Replacing residues in a minibinder for glucose-1-phosphate thymidylyltransferase

The target is glucose-1-phosphate thymidylyltransferase from Nitrososphaerota, possibly a single domain of it.

Target sequence: MKTGSKIEGPVIIGDNCLIDSETYVGPNTSIGENSKLSKCNVANSIIMSNCVIDCHLNIRDSIISFNSQINSKKSDSESKLFLLGEGTKISL

Starting binder: SFYIKDAISPEEMERILRRMTIKELEHFLINAGNMIDKYEKEGDNEEYLKLLQEYYELAEKVYEEKVAEENN

This is the structural model for those sequences.
């Protein structure tokens, strides 16, 4: 866990995950192994293995399937709901 | 807020769930169950709630099948 990140349980985080700076992981969230989250807020969501989430977004109530990527340079505090199938790449 | 509707068809979700271990399925059922509880009490997106319930039922089916395979 890096400086400036916060995890508020209950949370399940798999092996080899990186919760990078400016990242919040809130209750009822699971993050599968080998996933990287940076600069995002996530809660009440299922994030599967091998995902990369590098966005300035507030992610809630989402299911993000294996090998998906979310990138965003825009900051937005409004909650976002993602339903992503395997291997989905989103750039905002 | 926005979402990608139909990004995960029931057929795709079942395929995804079948790749999970029993432990991963247990975690999925817990998280999805809590998501359903939240939307029943607080949500205003009934379409998403029905989708979550369908995913939960699929996960229960796959979980029971995998447990049965381990006990044969």
């Amino acid at each position: 866990m890096k400086t400036g990140s916060k995890i508020e349980g209950p949370v399940i985080i798999g092996d080899n995950c990186l919760i990078d700076s400016e990242t919040y992981v809130g209750p009822n969230t699971s993050i599968g192994e080998n996933s990287k989250l940076s600069k995002c807020n996530v809660a009440n969501s299922i994030i599967m293995s091998n995902c990369v989430i590098d966005c300035h977004l507030n992610i809630r109530d989402s299911i993000i399937s294996f090998n998906s990527q979310i990138n965003s340079k825009k900051s937005d505090s409004e909650s976002k709901l993602f339903l992503l199938g395997e291997g989905t790449k989103i750039s905002l | 807020s926005f979402y990608i509707k139909d990004a995960i068809s029931p057929e795709e979700m079942e395929r995804i769930l079948r790749r999970m271990t029993i432990k991963e399925l247990e975690h999925f059922l817990i998280n999805a169950g809590n998501m359903i509880d939240k939307y029943e009490k607080e949500g205003d997106n009934e379409e998403y709630l029905k989708l979550l319930q369908e995913y939960y039922e699929l996960a229960e089916k796959v979980y029971e099948e995998k447990v049965a395979e381990e006990n044969n």

All structures and binding effects here come from computation, not from measurement.

Q: Binder Arg19, in the first helix, forms a salt bridge with target Glu86. Does R19I leave the binder's affinity intact?

A: Yes, predicted affinity is about the same. Ile19 only grazes Glu86, which suggests that the salt bridge is dispensable. The starting design remains the running best.

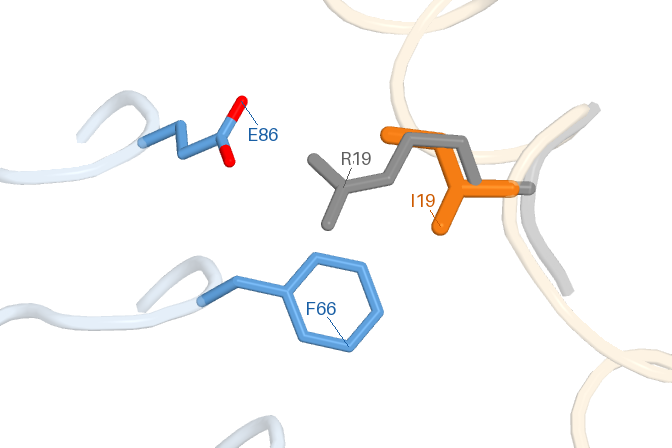
R19I near target Phe66 and Glu86, with the old side chain gray, the new one orange and target residues blue. These views use one predicted model apiece and draw its polar contacts as dashes; the text counts only contacts that most of the models share.

Q: How would R19V, at the same partner of target Glu86, change the binder's engagement with the target?

A: Modelled engagement is essentially unchanged. Val19 rests against target Phe66, and this nonpolar contact may offset the lost charge pair. The replacement is not kept.

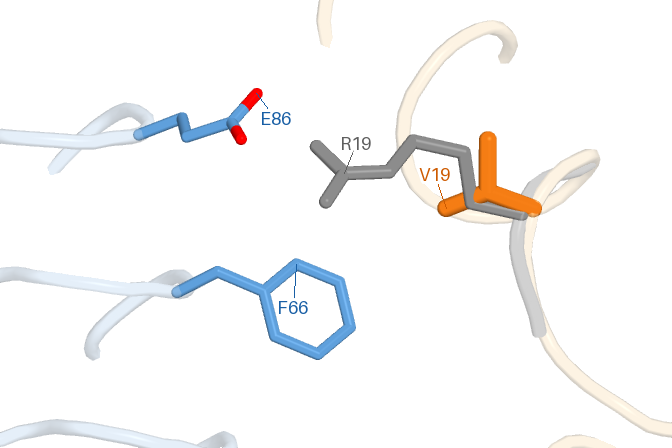
R19V near target Phe66 and Glu86.

Q: Binder Glu12, in the first helix, hydrogen-bonds to the backbone of target Glu86. Binder Asn31, in the second, hydrogen-bonds to target Ser30, bonds through its backbone to Asn28 and touches Ile46. How does E12S/N31Q change affinity?

A: It probably lowers it, by the prediction, and is dropped. Gln31 keeps those contacts and binder Ser1 gains hydrogen bonds, but Ser12 has no lasting partner. Either the lost bond or the longer amide at 31 could be responsible.

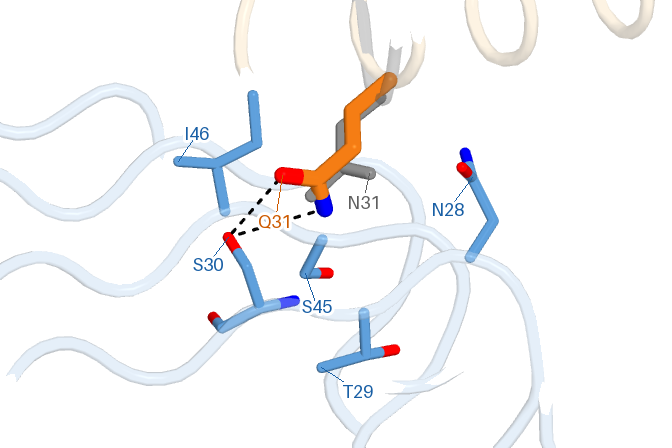
N31Q among target Asn28, Ser30 and Ile46.

Q: Binder Phe28, in the second helix, shares target Ile46 with binder Asn31. Would the F28I/N31D variant bind weaker than the running best, or stronger?

A: It is predicted to bind much weaker and is discarded. The binder cannot be placed reliably, so there are no new contacts to read. Losing the ring or putting a charge beside nonpolar Ile46 could each be costly.

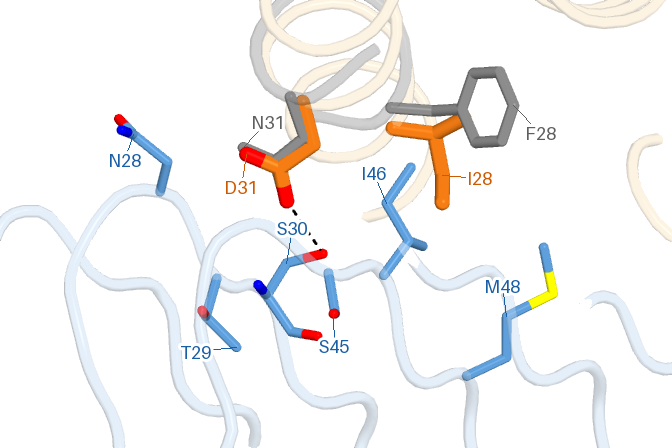
F28I/N31D near target Asn28, Ser30, Ile46 and Met48.

Q: Binder Ile8, in the N-terminal loop, nestles against target Ile63, Leu83, Leu84 and Gly85. Binder Ile16, in the first helix, meets target Met48 and Phe66. Does I8Q/I16H leave affinity intact?

A: No, predicted affinity drops sharply, and the pair is rejected. Gln8 retains only Gly85, while His16 keeps Phe66 and trades Met48 for a hydrogen bond to Glu86. New backbone bonds from the binder's loop to target Leu81 and Leu83 do not compensate. These greasy surfaces probably suit polar groups poorly, though the two replacements cannot be judged separately.

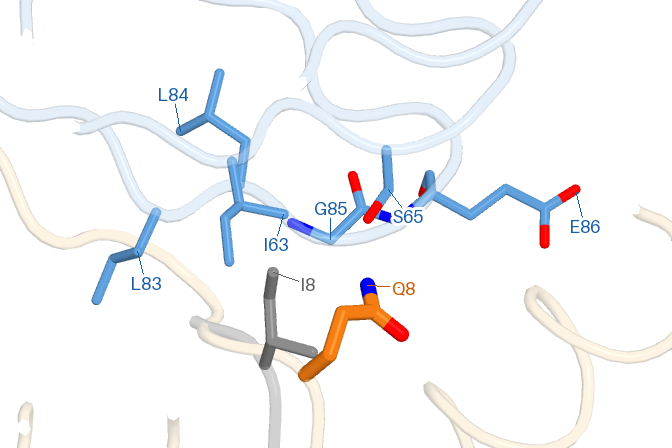
I8Q near target Ile63, Leu83, Leu84 and Gly85.

Q: Binder Ile4, also in the N-terminal loop, lies against target Leu84 and Ile90. How would I4F change engagement?

A: Computed engagement stays about level, so the running best stands. Phe4 leaves those partners and merely brushes target Leu81 and Leu83, suggesting that the original contacts contribute little.

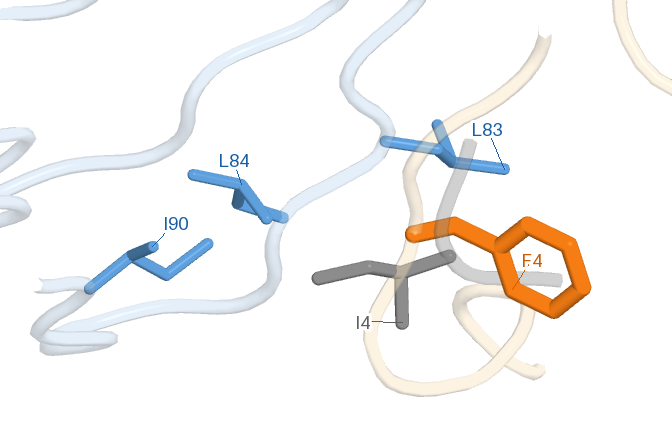
I4F near target Leu83, Leu84 and Ile90.

Q: Binder Glu12 and Arg19 both hold target Glu86, by its backbone and its charge respectively. How does E12A/R19D change affinity?

A: It is expected to lower it greatly and is not kept. Neither new residue maintains a target contact, although binder Ile16 now touches Glu86. Since uncharged residues at 19 are tolerated, repulsion between Asp19 and Glu86 is plausible, but losing both links at once may also matter.

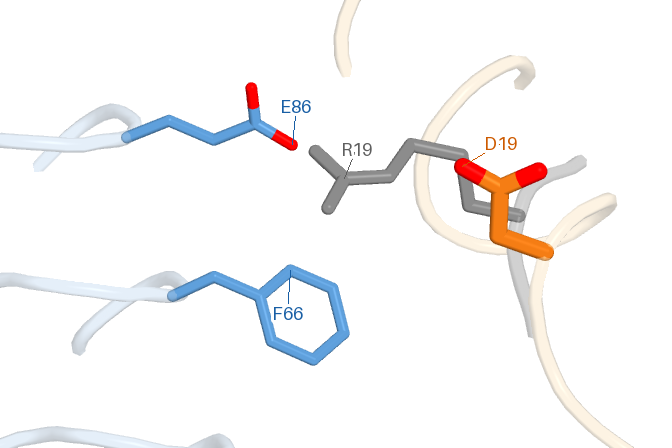
R19D near target Phe66 and Glu86.

Q: Binder Ile4 contacts target Leu84 and Ile90, while binder Leu51, in the third helix, just reaches target Leu83. Would the I4E/L51D variant bind weaker than the running best, or stronger?

A: Probably neither, as the predictions are roughly equal. Glu4 still touches Leu84 and makes a backbone bond with target Leu81, while Asp51 has no persistent contact. Both sites seem peripheral enough to accept a charge. The running best is unchanged.

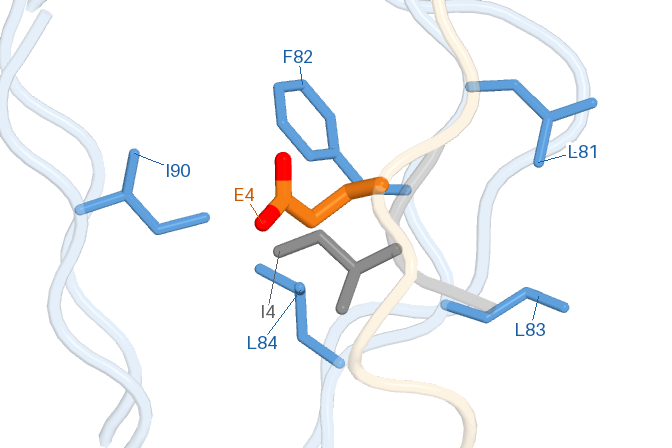
I4E near target Leu81, Leu84 and Ile90.

Q: Does I4V, which shortens the binder side chain lying against target Leu84 and Ile90, leave affinity intact?

A: Yes, modelled affinity holds, though without a gain to carry forward. Val4 skims target Leu81 and Leu83, and binder Ser1 gains a hydrogen bond to target Lys80. The loop seems able to adjust around different side chains.

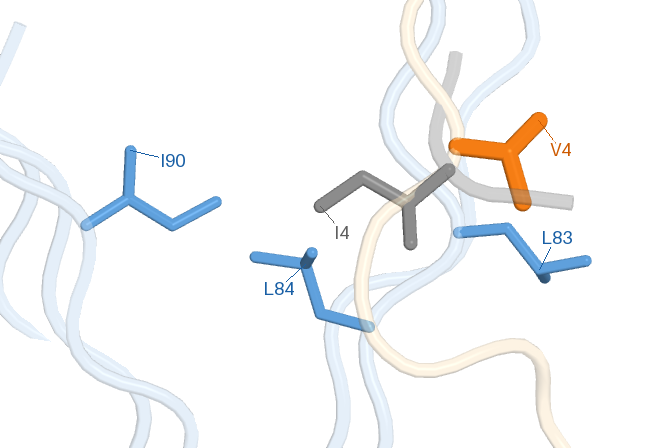
I4V near target Leu83, Leu84 and Ile90.

Q: Binder Phe28 and Asn31 both touch target Ile46, and Asn31 also bonds to target Asn28 and Ser30. How would F28L/N31L change engagement?

A: It greatly weakens predicted engagement and is set aside. Both leucines reach Ile46, but the hydrogen bonds at 31 vanish. Binder Asn34 also loses its packing against target Asn28, and binder Met35 loses Ile46, while the N-terminal loop gains backbone bonds. The second helix may sit less well. Both steps that remove Phe28 fare badly, but both also alter position 31.

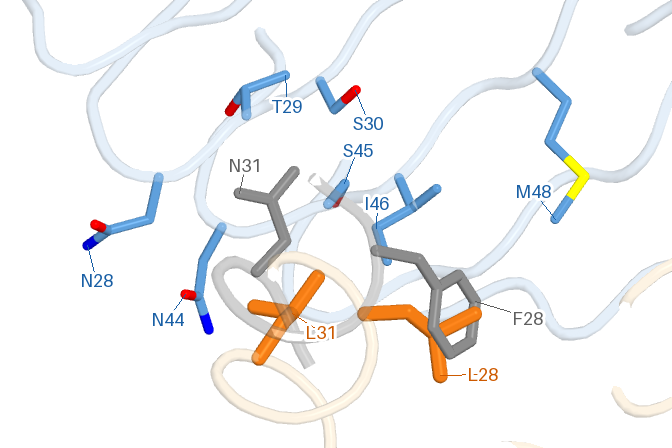
F28L/N31L near target Asn28, Ser30 and Ile46.

Q: Binder Tyr48, in the third helix, hydrogen-bonds to the backbone of target Asp61 and leans on Leu81 and Leu83. How does Y48W change affinity?

A: The prediction is that it falls, so tyrosine stays. Trp48 keeps both leucines and adds target Ile63, but loses the hydrogen bond. The larger ring may fit awkwardly despite touching more nonpolar residues.

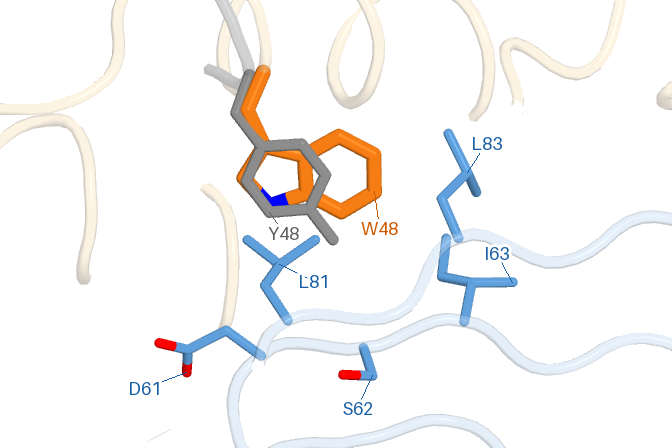
Y48W among target Asp61, Ile63, Leu81 and Leu83.

Q: Binder Ile4 meets target Leu84 and Ile90, and binder Leu51 lies at the fringe of target Leu83. Would the I4V/L51I variant bind weaker than the running best, or stronger?

A: Most likely neither, since computed binding is similar. Val4 settles against Leu83, and Ile51 remains as marginal as leucine was. Both positions again look permissive, and the starting design stays in place.

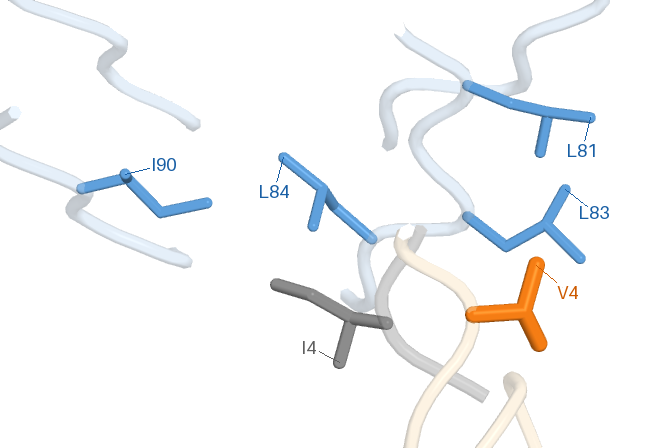
I4V near target Leu81, Leu83, Leu84 and Ile90.

Q: Binder Asn31 bonds to target Asn28 and Ser30 and sits against Ile46. Does N31I on its own leave affinity intact?

A: Predicted affinity actually increases, and this variant becomes the running best. Ile31 gives up the Ser30 bond, keeps the backbone bond to Asn28, and presses against target Ile12, Asn28 and Ile46. Covering this largely nonpolar patch seems worth more than the lost bond. The contrast with F28L/N31L could reflect isoleucine's different branching or the retention of Phe28.

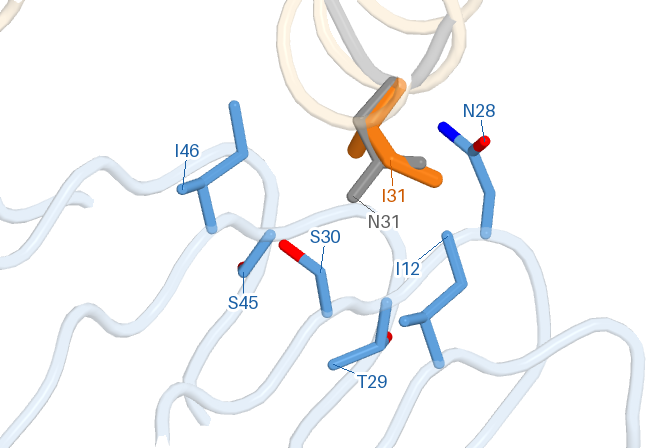
N31I among target Ile12, Asn28, Ser30 and Ile46.

Q: In the running best, binder Tyr48 contacts target Asp61, Leu81 and Leu83 and bonds to the Asp61 backbone. How would Y48I change engagement?

A: It leaves modelled engagement about the same and is not adopted. Ile48 touches only Leu81, binder Met35 gains target Ile63, and binder Ile4 and Lys5 lose contacts. The hydrogen bond thus seems optional, which points to bulk or shape as the trouble with tryptophan.

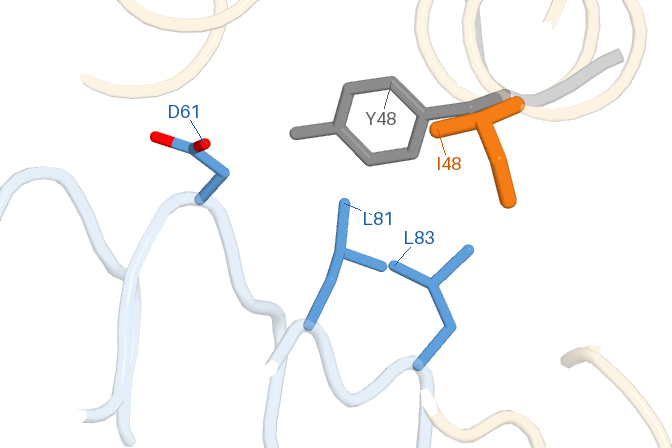
Y48I near target Asp61, Leu81 and Leu83.

Q: Binder Asp6, in the N-terminal loop, makes only glancing contact with target Leu83, Leu84 and Gly85. How does D6P change affinity?

A: It probably leaves it unchanged, according to the model. Pro6 brushes Leu83, while binder Ile4 and Lys5 slip off target Leu81 and Leu84. Proline restricts the backbone, but to no apparent benefit here, so Asp6 stays.

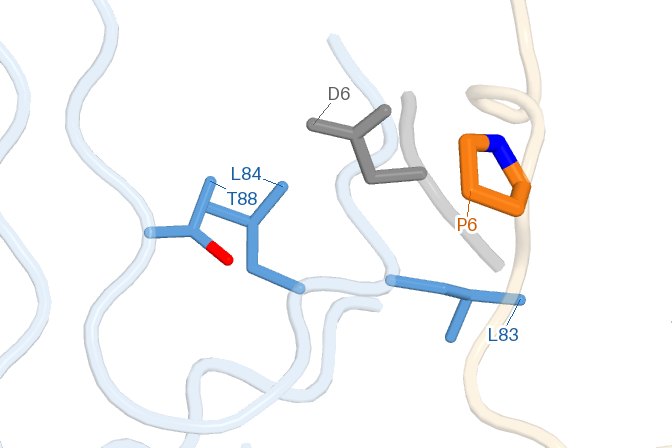
D6P near target Leu83, Leu84 and Thr88.

Q: Binder Tyr55, in the third helix, rests on target Ile63. Would the Y55D variant bind weaker than the running best, or stronger?

A: Weaker, the prediction says, and it is dropped. Asp55 hardly reaches Ile63. A short, charged side chain is probably a poor substitute for a ring covering this hydrophobic strand residue.

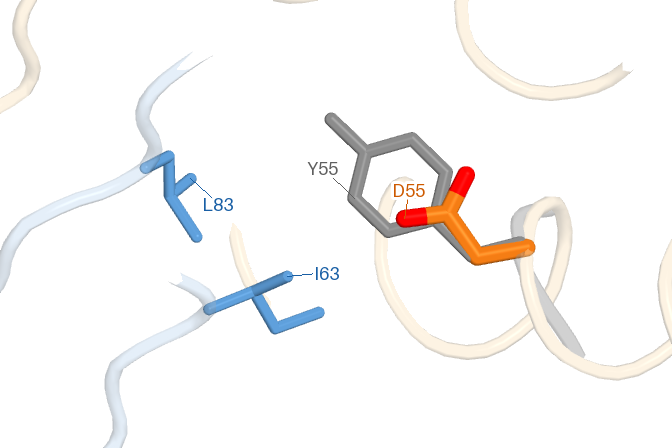
Y55D near target Ile63 and Leu83.

Q: Binder Ile16 contacts target Met48 and Phe66, and binder Ala32, in the second helix, lightly touches target Ile46. Does I16F/A32I leave affinity intact?

A: No, computed affinity falls steeply, and neither replacement is kept. Phe16 adds Ile46 to its partners, and Ile32 meets target Ile46 and Ile63. The N-terminal loop rearranges its contacts, gaining backbone bonds while binder Ile8 loses target Leu83. Extra bulk at either site may crowd the interface and shift the binder.

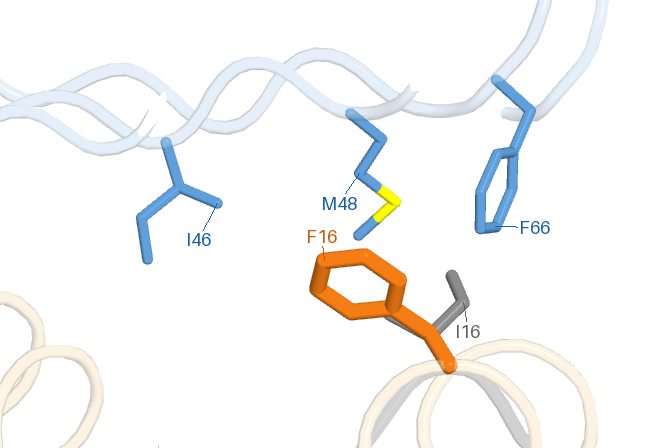
I16F near target Ile46, Met48 and Phe66, with the old binder laid onto the new pose.

Q: Binder Arg19 pairs with target Glu86, and binder Met20, in the loop after the first helix, touches target Met48. How would R19K/M20L change engagement?

A: It strengthens predicted engagement, and the variant becomes the running best. Lys19 keeps the salt bridge, Leu20 keeps Met48, and both now contact target Phe66. Binder Ser1 gains a hydrogen bond to target Glu78, while binder Glu12 loses its bond to Glu86. Fuller cover of Phe66 with the charge pair preserved is a likely reason, though neither replacement is tested alone.

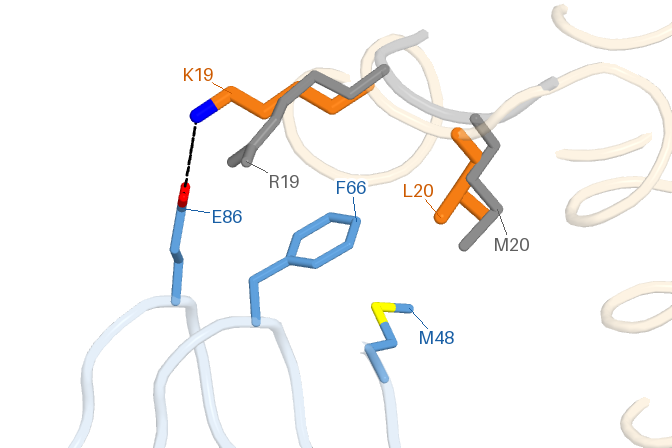
R19K/M20L among target Met48, Phe66 and Glu86.

The best design overall carries R19K/M20L/N31I. It is predicted to bind better than the starting design, and its interface is modelled with confidence.

Final binder: SFYIKDAISPEEMERILRKLTIKELEHFLIIAGNMIDKYEKEGDNEEYLKLLQEYYELAEKVYEEKVAEENN

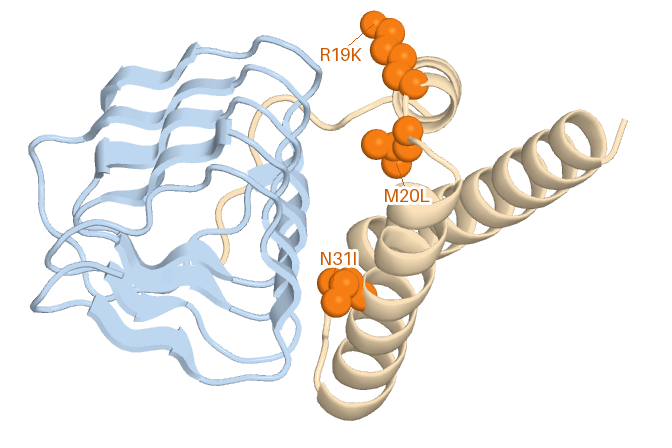
The final complex, with the target pale blue, the binder pale orange and side chains that differ from the start as orange spheres.

The predictions favor a binder that covers this target's nonpolar surface with closely fitting side chains. The clearest gain is isoleucine at binder position 31, against target Asn28 and Ile46. Binder Tyr55 is worth keeping over target Ile63. On evidence from paired replacements only, so are binder Phe28 against target Ile46, Ile8 against Leu83, Leu84 and Gly85, and Ile16 against Met48 and Phe66. Binder Lys19 and Leu20 together suit target Phe66, with a positive charge facing Glu86.

Binder positions 4, 6 and 51 tolerate the replacements tried, and position 48 accepts tyrosine or isoleucine. The predictions disfavor tryptophan at 48 and aspartate at 55. Paired replacements also warn against aspartate at 19 or 31, polar residues at 8 and 16, and added bulk at 16 and 32. Extra contacts alone do not ensure better predicted binding, so fit and chemistry appear to be the better guide.